Researcher: A lone arginine stands among the aromatic and acidic residues of this site on UPF0225 protein ZRA01_26760, from Pseudomonadota.

The target sequence is: MDTAYTQLLPPARLPDQNERPALSDAAMPQACPCGKPADYAACCGRYIDGGAPAPDAEALMRSRYTAFTLGREAYLLATWHPDYRPAELGLAEDSQTRWLGLQVRRHERVDETHAVVEFVARYKVGGRAHRLHETSRFLRVDGRWLYVDGDIHPA

The starting minibinder, 66 residues long, is: HVIGFFQYEAAKALKRKLKRLMKFLEENGYENFEEARELYEKMKEELKIAKEQIEKFEKATGVKDQ

Here is the predicted structure of the unmutated complex.
């Protein structure tokens, strides 16, 4: 009973799945997509897969970037402040983006319950590179940091 | 004001959902039911707002929706 999904996952009937030791970033030891010099499992994976709450807004922002690169929609929704949370993101329908990197430029704890994180993310869509420069806002509710919204910096 | 990236993704998802729901209502005679007419008009307003947010983000960033 407790192992129903882990024991009943039969995707291995296709040849493209039988030897994919390097095809899933989440399944192999590799650098965390957020740019920290740590393996995913010891970095953002602690929050996305392990259930630990992010200790601050920077860690939350990094984990949300990583979750987005991995298509982890449930994590993105769960870490969104409920008053601002959308019903869905539809990430499975938007798979053309290739993320190139994240740089956190500033993390400011405004007070005990408010924080901002300024970052630059780079990605490609259709062979064209783009740069996102954003300041995101976060609130701490019941001991957990949650994403609220953000503003794009022009140019 | 240009919304952030996660808000942009949310606006795109909302736009797709509203378009599906409004089409369903159109195909099922929404004009014959008071509550359905009210819902349709609210969806139309929300769709307009979502489209404007998407357009501003895409112009400011160069991102293009597929």
């Amino acid at each position: 009973m407790d192992t129903a999904y882990t024991q009943l996952l039969p995707p291995a009937r296709l040849p493209d799945q039988n030897e994919r030791p390097a095809l899933s970033d989440a399944a192999m030891p590799q650098a965390c997509p957020c740019g920290k010099p740590a393996d995913y499992a010891a970095c953002c994976g602690r929050y996305i897969d392990g259930g630990a709450p992010a200790p601050d807004a920077e860690a939350l922002m990094r984990s949300r970037y990583t979750a987005f690169t991995l298509g982890r929609e449930a994590y993105l929704l769960a870490t969104w402040h409920p008053d601002y949370r959308p019903a869905e993101l539809g990430l499975a329908e938007d798979s053309q983006t290739r993320w190139l990197g994240l740089q956190v430029r500033r993390h400011e704890r405004v007070d005990e319950t408010h924080a901002v994180v300024e970052f630059v993310a780079r990605y490609k869509v259709g062979g064209r590179a783009h740069r996102l420069h954003e300041t995101s806002r976060f609130l701490r509710v019941d001991g957990r940091w949650l994403y609220v919204d953000g503003d794009i910096h022009p140019a | 004001h240009v919304i952030g990236f996660f808000q942009y993704e949310a606006a795109k998802a909302l736009k797709r959902k509203l378009k599906r729901l409004m089409k369903f209502l159109e195909e099922n005679g929404y004009e014959n039911f008071e509550e359905a007419r009210e819902l349709y008009e609210k969806m139309k307003e929300e769709l307009k707002i979502a489209k404007e947010q998407i357009e501003k983000f895409e112009k400011a960033t160069g991102v293009k929706d597929q």

How do they meet?

Modeller: The structures and binding effects, however plausible, are computed rather than measured. The binder's opening loop pairs its backbone with target Gly150 and Ile152. Its first helix sets Phe5 and Phe6 against the target's aromatic residues, while its second rests Phe57 on target Leu132 and Ile152. Each candidate is compared with the best design so far, the incumbent.

Researcher: Where does the binder replacement Q7L fall: stronger, weaker or no change?

Modeller: Far weaker, by prediction. Binder Gln7 lies against target Asp149 and hydrogen-bonds to the Gly150 backbone. Leucine's side chain cannot make that bond, which may be why no reliable bound arrangement emerges.

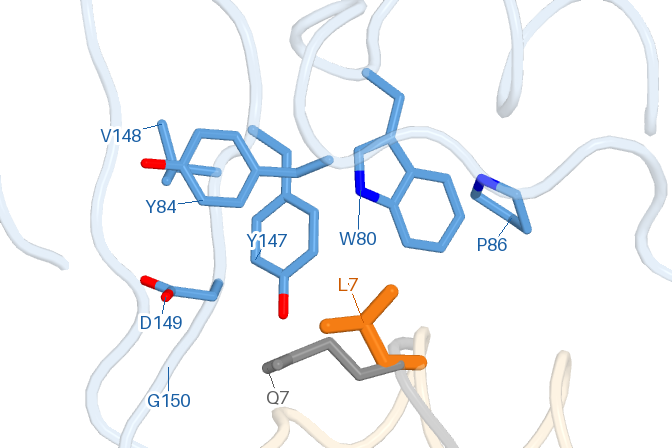
Q7L near target Asp149 and Gly150, with the old side chain gray, the new one orange and target residues blue. Throughout, dashed lines are the polar contacts of just the one model drawn; the text counts only contacts that most of the models share.

Researcher: Does A13G weaken binding?

Modeller: Yes, it is predicted to. Binder Ala13 rests on target Glu88 and Leu89, which glycine hardly reaches. Losing the methyl group probably costs both packing and helix stability.

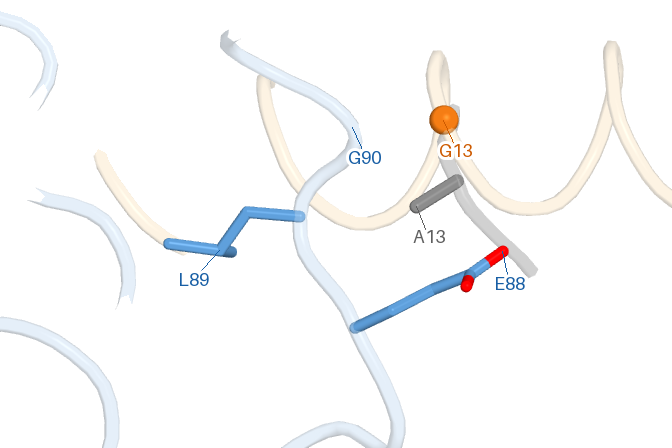
A13G beside target Glu88, Leu89 and Gly90.

Researcher: Say we put F57L into the binder. Gain, loss or no real change?

Modeller: A large predicted loss. The candidate cannot be placed on the target with confidence. Leucine is still hydrophobic, so target Leu132 and Ile152 may need the reach and broad face of the ring.

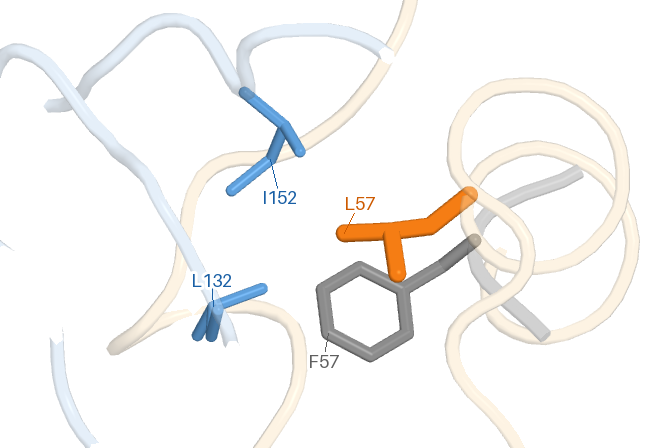
F57L with target Leu132 and Ile152.

Researcher: Is K17R favourable for binding?

Modeller: Yes, the prediction is favourable, and this becomes the incumbent. Lys17, on the binder's first helix, only grazes target Glu88, whereas arginine forms a salt bridge with it, plausibly through its longer reach. Binder Ala10 also gains contact with target Trp80.

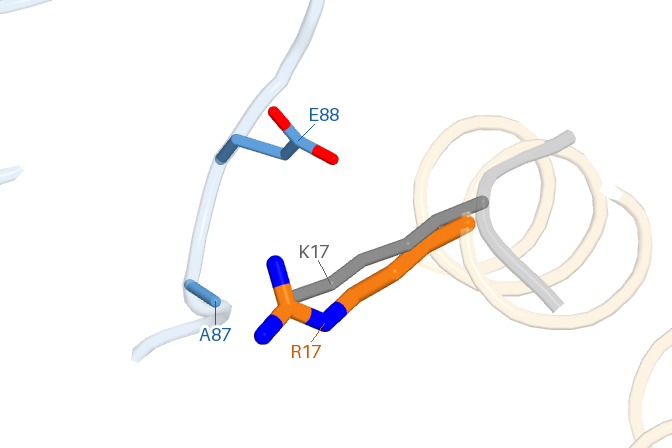
K17R beside target Ala87 and Glu88.

Researcher: Is V2T worth synthesizing for tighter binding?

Modeller: Probably not; predicted binding is about the same, so valine stays. Both residues lean on target Ile152 and pair with its backbone. Threonine shares valine's branched shape, and an added contact between binder Thr61 and target Ile152 brings no evident benefit.

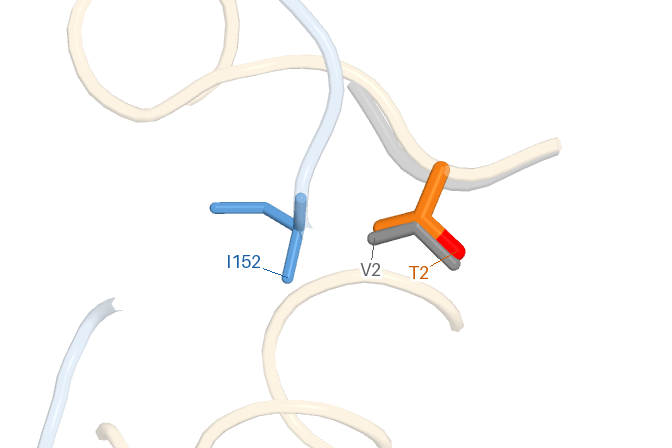
V2T next to target Ile152.

Researcher: Is it correct that G4S outperforms the incumbent?

Modeller: No, it is predicted to underperform. Binder Gly4 pairs its backbone with target Gly150. Serine bonds to target Tyr147 instead, and the binder shifts, losing the hydrogen bonds from its Val2 to target Ile152 and its Gln7 to target Gly150. A new salt bridge from binder Arg20 to target Glu93 apparently cannot compensate.

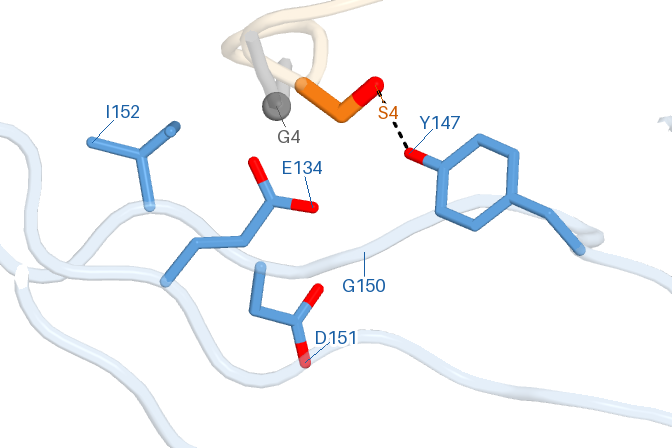
G4S among target Tyr147, Gly150 and Ile152.

Researcher: How would you sort F6S: stronger, weaker or no change?

Modeller: Stronger in the prediction, and it is carried forward. Binder Phe6 sits among target Met61, Arg64, Phe68, Leu76, Trp80 and Tyr147. Serine still touches the aromatics and hydrogen-bonds to target Arg64, while binder Gln7 gains a bond to target Tyr147. Some contacts further along the helix disappear, but the smaller residue may let this end seat better.

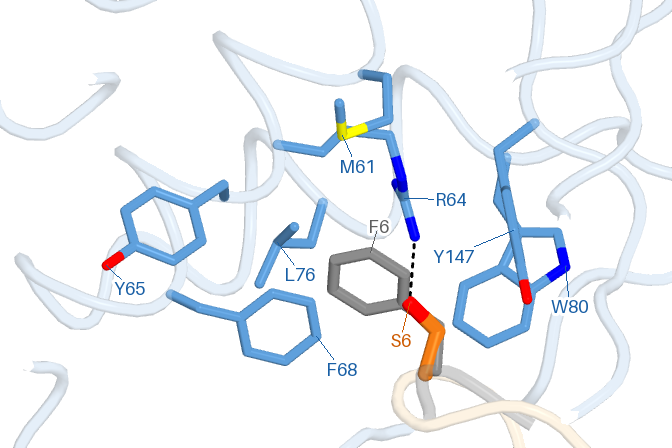
F6S amid target Arg64, Phe68, Trp80 and Tyr147.

Researcher: Does I3L/S6Q/R16H weaken binding?

Modeller: Yes, modelled binding falls. Binder Leu3 remains peripheral, and Gln6 keeps the bond to target Arg64. However, binder His16 scarcely reaches target Glu93, where arginine rests, and binder Gln7 loses its bond to target Gly150. No single replacement can be blamed.

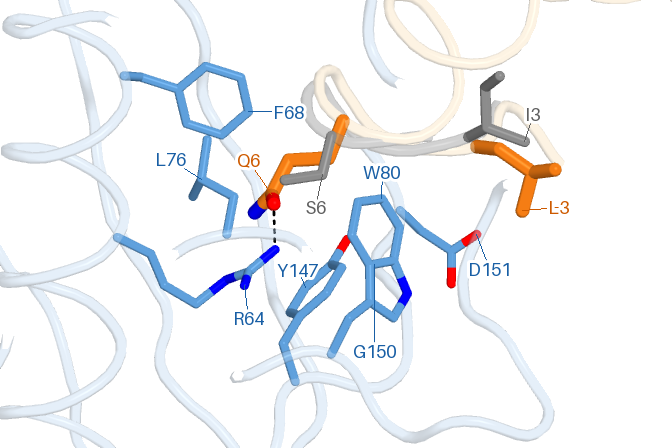
I3L/S6Q near target Arg64, Trp80 and Gly150.

Researcher: Suppose we introduce E9K/F57R/K64N. Gain, loss or no real change?

Modeller: A large computed loss, with no dependable complex. Binder Glu9 and Lys64 make little contact in the incumbent, so burying a charge against target Leu132 and Ile152 through F57R is the likeliest cause, though it isn't isolated.

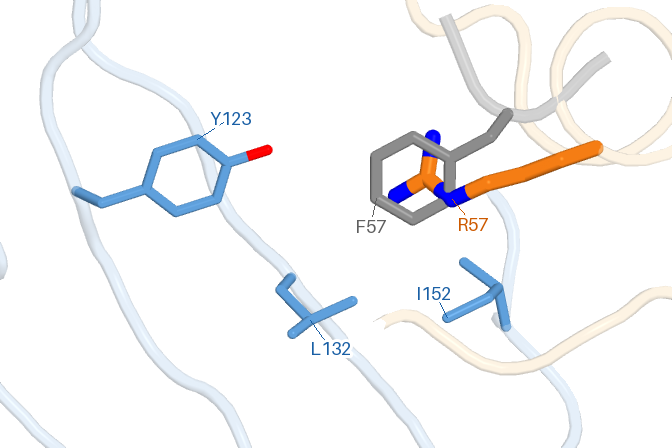
F57R with target Tyr123, Leu132 and Ile152.

Researcher: Would F57I/T61I/K64L be a favourable change?

Modeller: No, it is predicted to be unfavourable. Binder Ile57 loses target Leu132 and only brushes Ile152. Binder Ile61 trades a hydrogen bond to target His130 for packing, and binder Leu64 gains backbone pairing with target Ala129. These additions may not offset losing the ring and the bond from binder Gln7 to target Gly150.

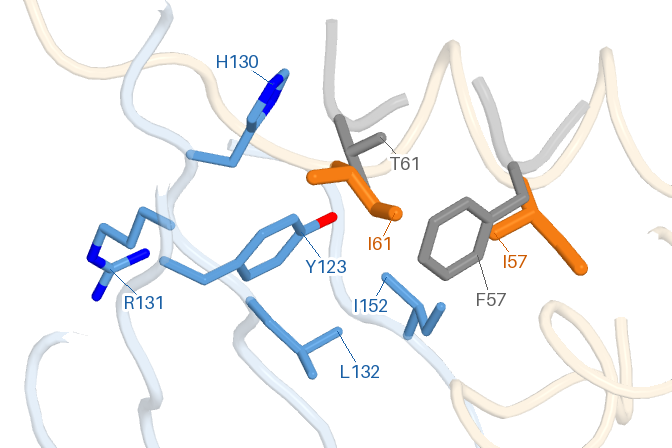
F57I/T61I near target Tyr123, His130, Leu132 and Ile152.

Researcher: If I want tighter binding, is F33D worth making?

Modeller: Probably not; computed binding looks unchanged, and it is set aside. Binder position 33 lies in a loop where neither residue makes lasting contact with the target.

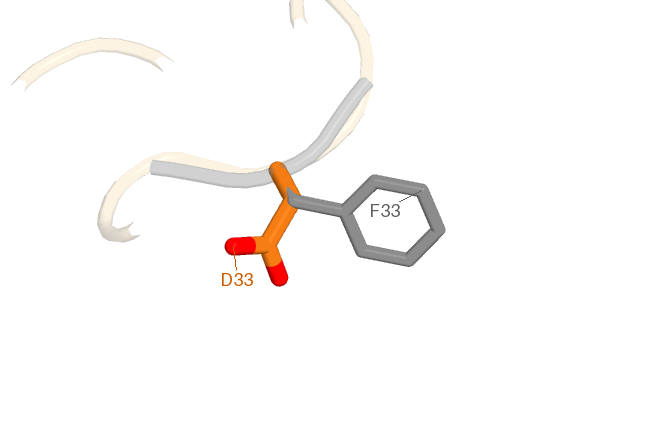
F33D, with the old binder laid onto the new pose and no target residue close enough to draw.

Researcher: Is it fair to say Q66A beats the incumbent?

Modeller: No, the predictions are on par, so glutamine stays. The binder's terminal Gln66 only skims target Gln96, and alanine has no stable contact. Binder Arg16 also leaves target Glu93, at no apparent cost.

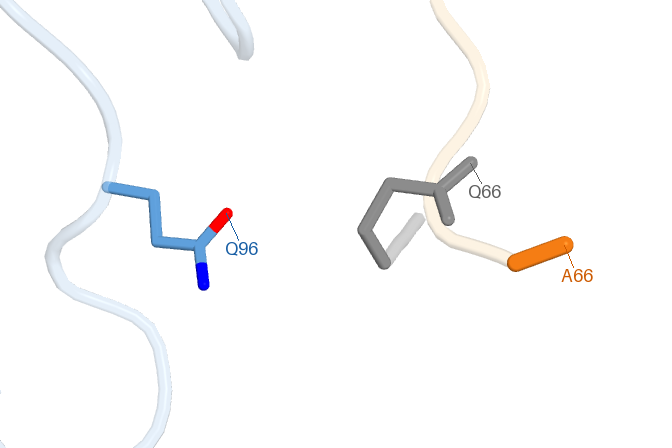
Q66A near target Gln96.

Researcher: Which bin takes V2I/F5D/E9N: stronger, weaker or no change?

Modeller: Far weaker, as modelled, with no trustworthy placement. Binder Phe5 normally nestles against target Phe68, Trp99 and Leu132, a poor environment for a charged aspartate. That seems more damaging than the conservative V2I or the change at the binder's lightly engaged Glu9, but their effects cannot be separated.

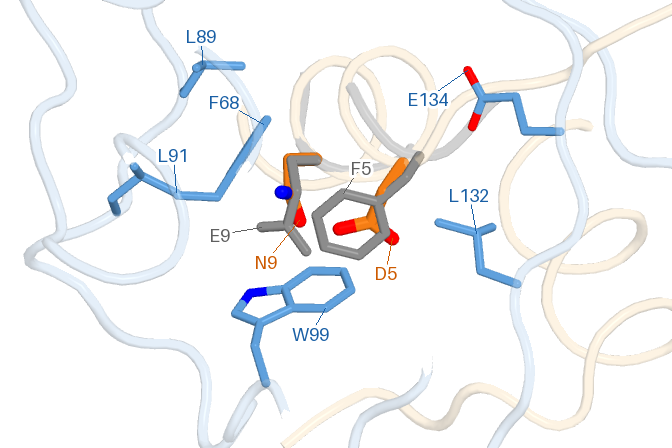
F5D/E9N laid onto the earlier design's pose, near target Phe68, Trp99 and Leu132.

Researcher: Does H1Q/E9M/K15R weaken binding?

Modeller: No, it strengthens predicted binding and becomes the incumbent. Binder Met9 lies against target Asp94, whereas glutamate hardly engages the target. Binder Gln1 gives up histidine's hydrogen bond to target Asp151, and binder position 15 stays out of contact. Removing a negative charge near an acidic target loop could help, but the credit belongs to the set.

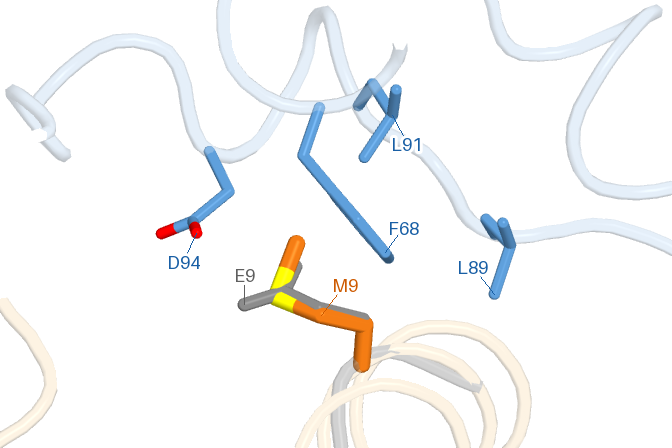
E9M with target Phe68, Leu89, Leu91 and Asp94.

Researcher: Say we build in I3P. Gain, loss or no real change?

Modeller: No real change is predicted, so isoleucine stays. Either residue only brushes target Gly150 and Ile152, and the binder's loop appears to tolerate proline's restricted backbone here.

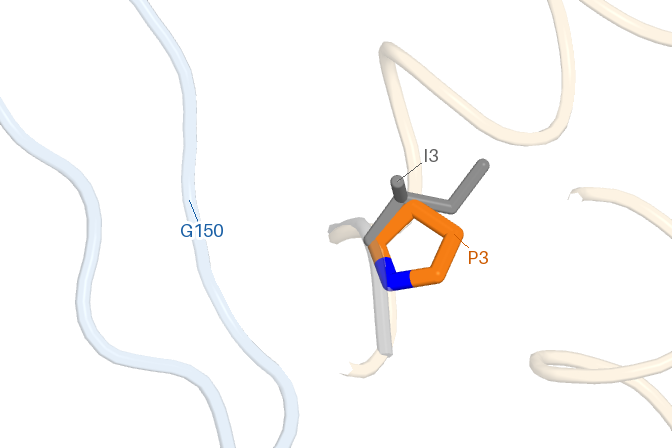
I3P beside target Gly150.

Researcher: Is S6F favourable in this incumbent?

Modeller: No, the prediction is unfavourable. Restoring the ring adds contact with target Phe68 and Leu76 but removes the hydrogen bond to target Arg64. The salt bridge from binder Lys12 to target Asp94 also goes. As before, extra hydrophobic bulk seems a poor trade here.

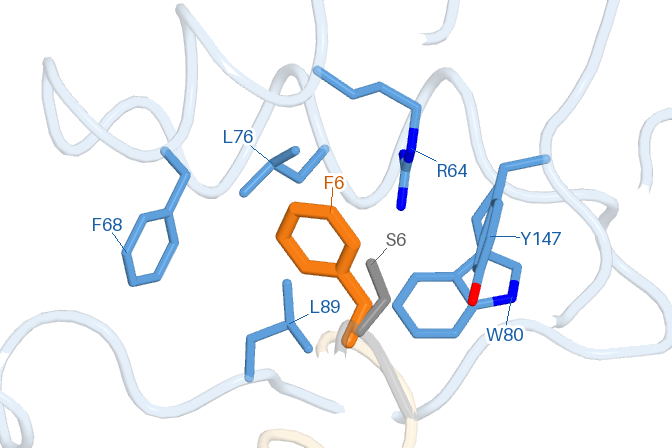
S6F among target Arg64, Phe68, Leu76 and Trp80.

Researcher: Does A10F merit synthesis if tighter binding is the goal?

Modeller: No, it is expected to bind worse. Both residues rest on target Pro86, and binder Arg16 even gains a hydrogen bond to the backbone of target Leu89. The contacts don't explain the decline.

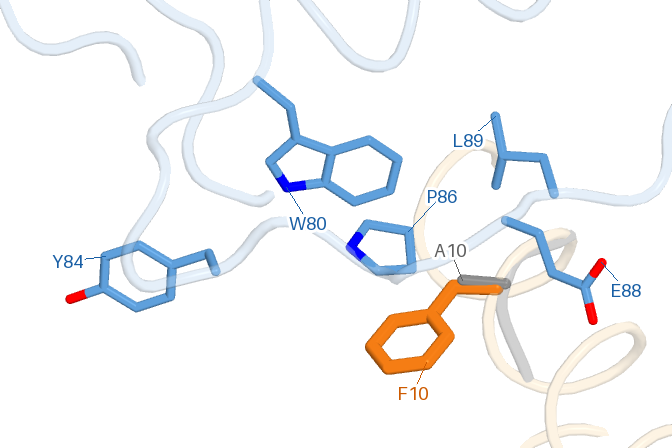
A10F near target Trp80, Pro86 and Leu89.

Researcher: Is it correct that G4S/S6A/K64R outperforms the incumbent?

Modeller: No, predicted performance is on par, and the incumbent stays. Binder Ser4 again bonds to target Tyr147 while backbone pairing with target Gly150 and Ile152 is lost, as are binder Gln7's hydrogen bonds. Binder Ala6 touches the aromatics without bonding to target Arg64, and the binder's own Arg64 remains marginal. Since G4S alone fares worse in an earlier incumbent, its cost may depend on the surrounding residues.

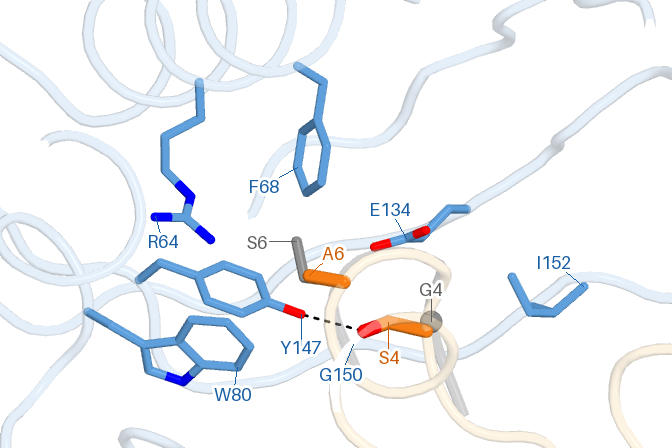
G4S/S6A with target Arg64, Trp80, Tyr147 and Gly150.

Researcher: Where does V2L/F5A/Q66M belong: stronger, weaker or no change?

Modeller: Far weaker, by prediction. Binder Leu2 preserves valine's contacts with target Ile152. Binder Ala5 keeps its backbone bond to target Glu134 and still touches Leu132, but loses target Phe68 and Trp99. Binder Met66 drops the hydrogen bond that glutamine now makes to target Gln96. The missing ring is the main suspect, though no candidate changes it alone.

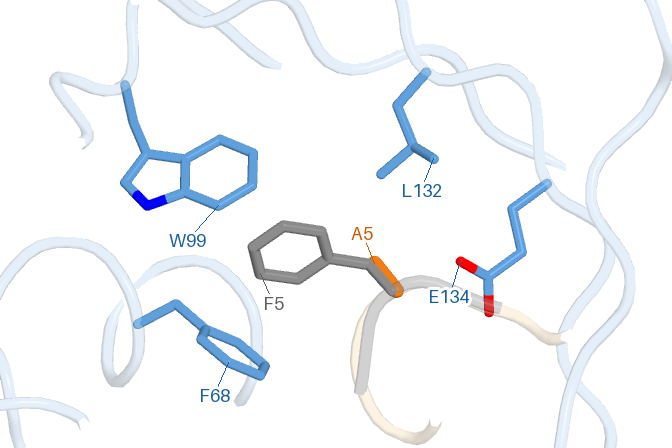
F5A amid target Phe68, Trp99, Leu132 and Glu134.

Researcher: Which design is best overall?

Modeller: The one carrying H1Q/F6S/E9M/K15R/K17R, which is predicted to bind far better than the start and has a confidently modelled interface.

Its sequence is: QVIGFSQYMAAKALRRRLKRLMKFLEENGYENFEEARELYEKMKEELKIAKEQIEKFEKATGVKDQ

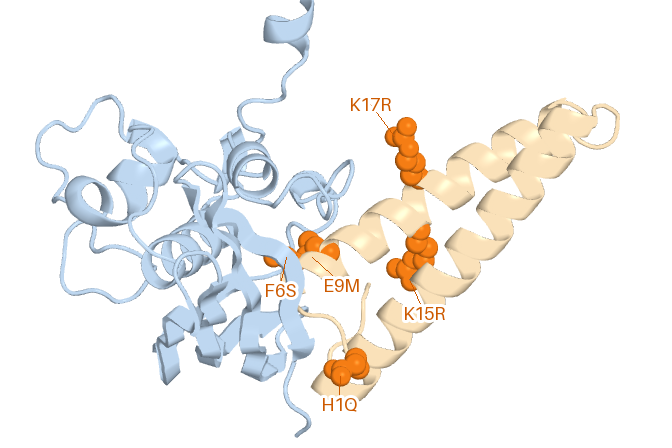
The whole final complex, with the target pale blue, the binder pale orange and side chains that differ from the start as orange spheres.

Researcher: What does this target want from a binder?

Modeller: The predictions favour phenylalanine at binder position 57, against target Leu132 and Ile152, and probably at position 5, against target Phe68, Trp99 and Leu132. Binder position 6 prefers something small, with serine bonding to target Arg64. Glutamine at binder position 7 supplies hydrogen bonds to target Tyr147 and Gly150, while binder Val2 and Gly4 maintain the backbone pairing.

Further along the binder's first helix, they favour alanine at positions 10 and 13, and arginine at 17 to meet target Glu88. Methionine at binder position 9, facing target Asp94, may also help. Binder positions 3 and 33 look tolerant.

The changes to avoid are shrinking or charging the binder's two aromatic anchors, putting a bulky ring at 6 or 10, trading the amide at 7 for leucine, stripping the methyl from 13, and replacing Gly4 with serine on its own.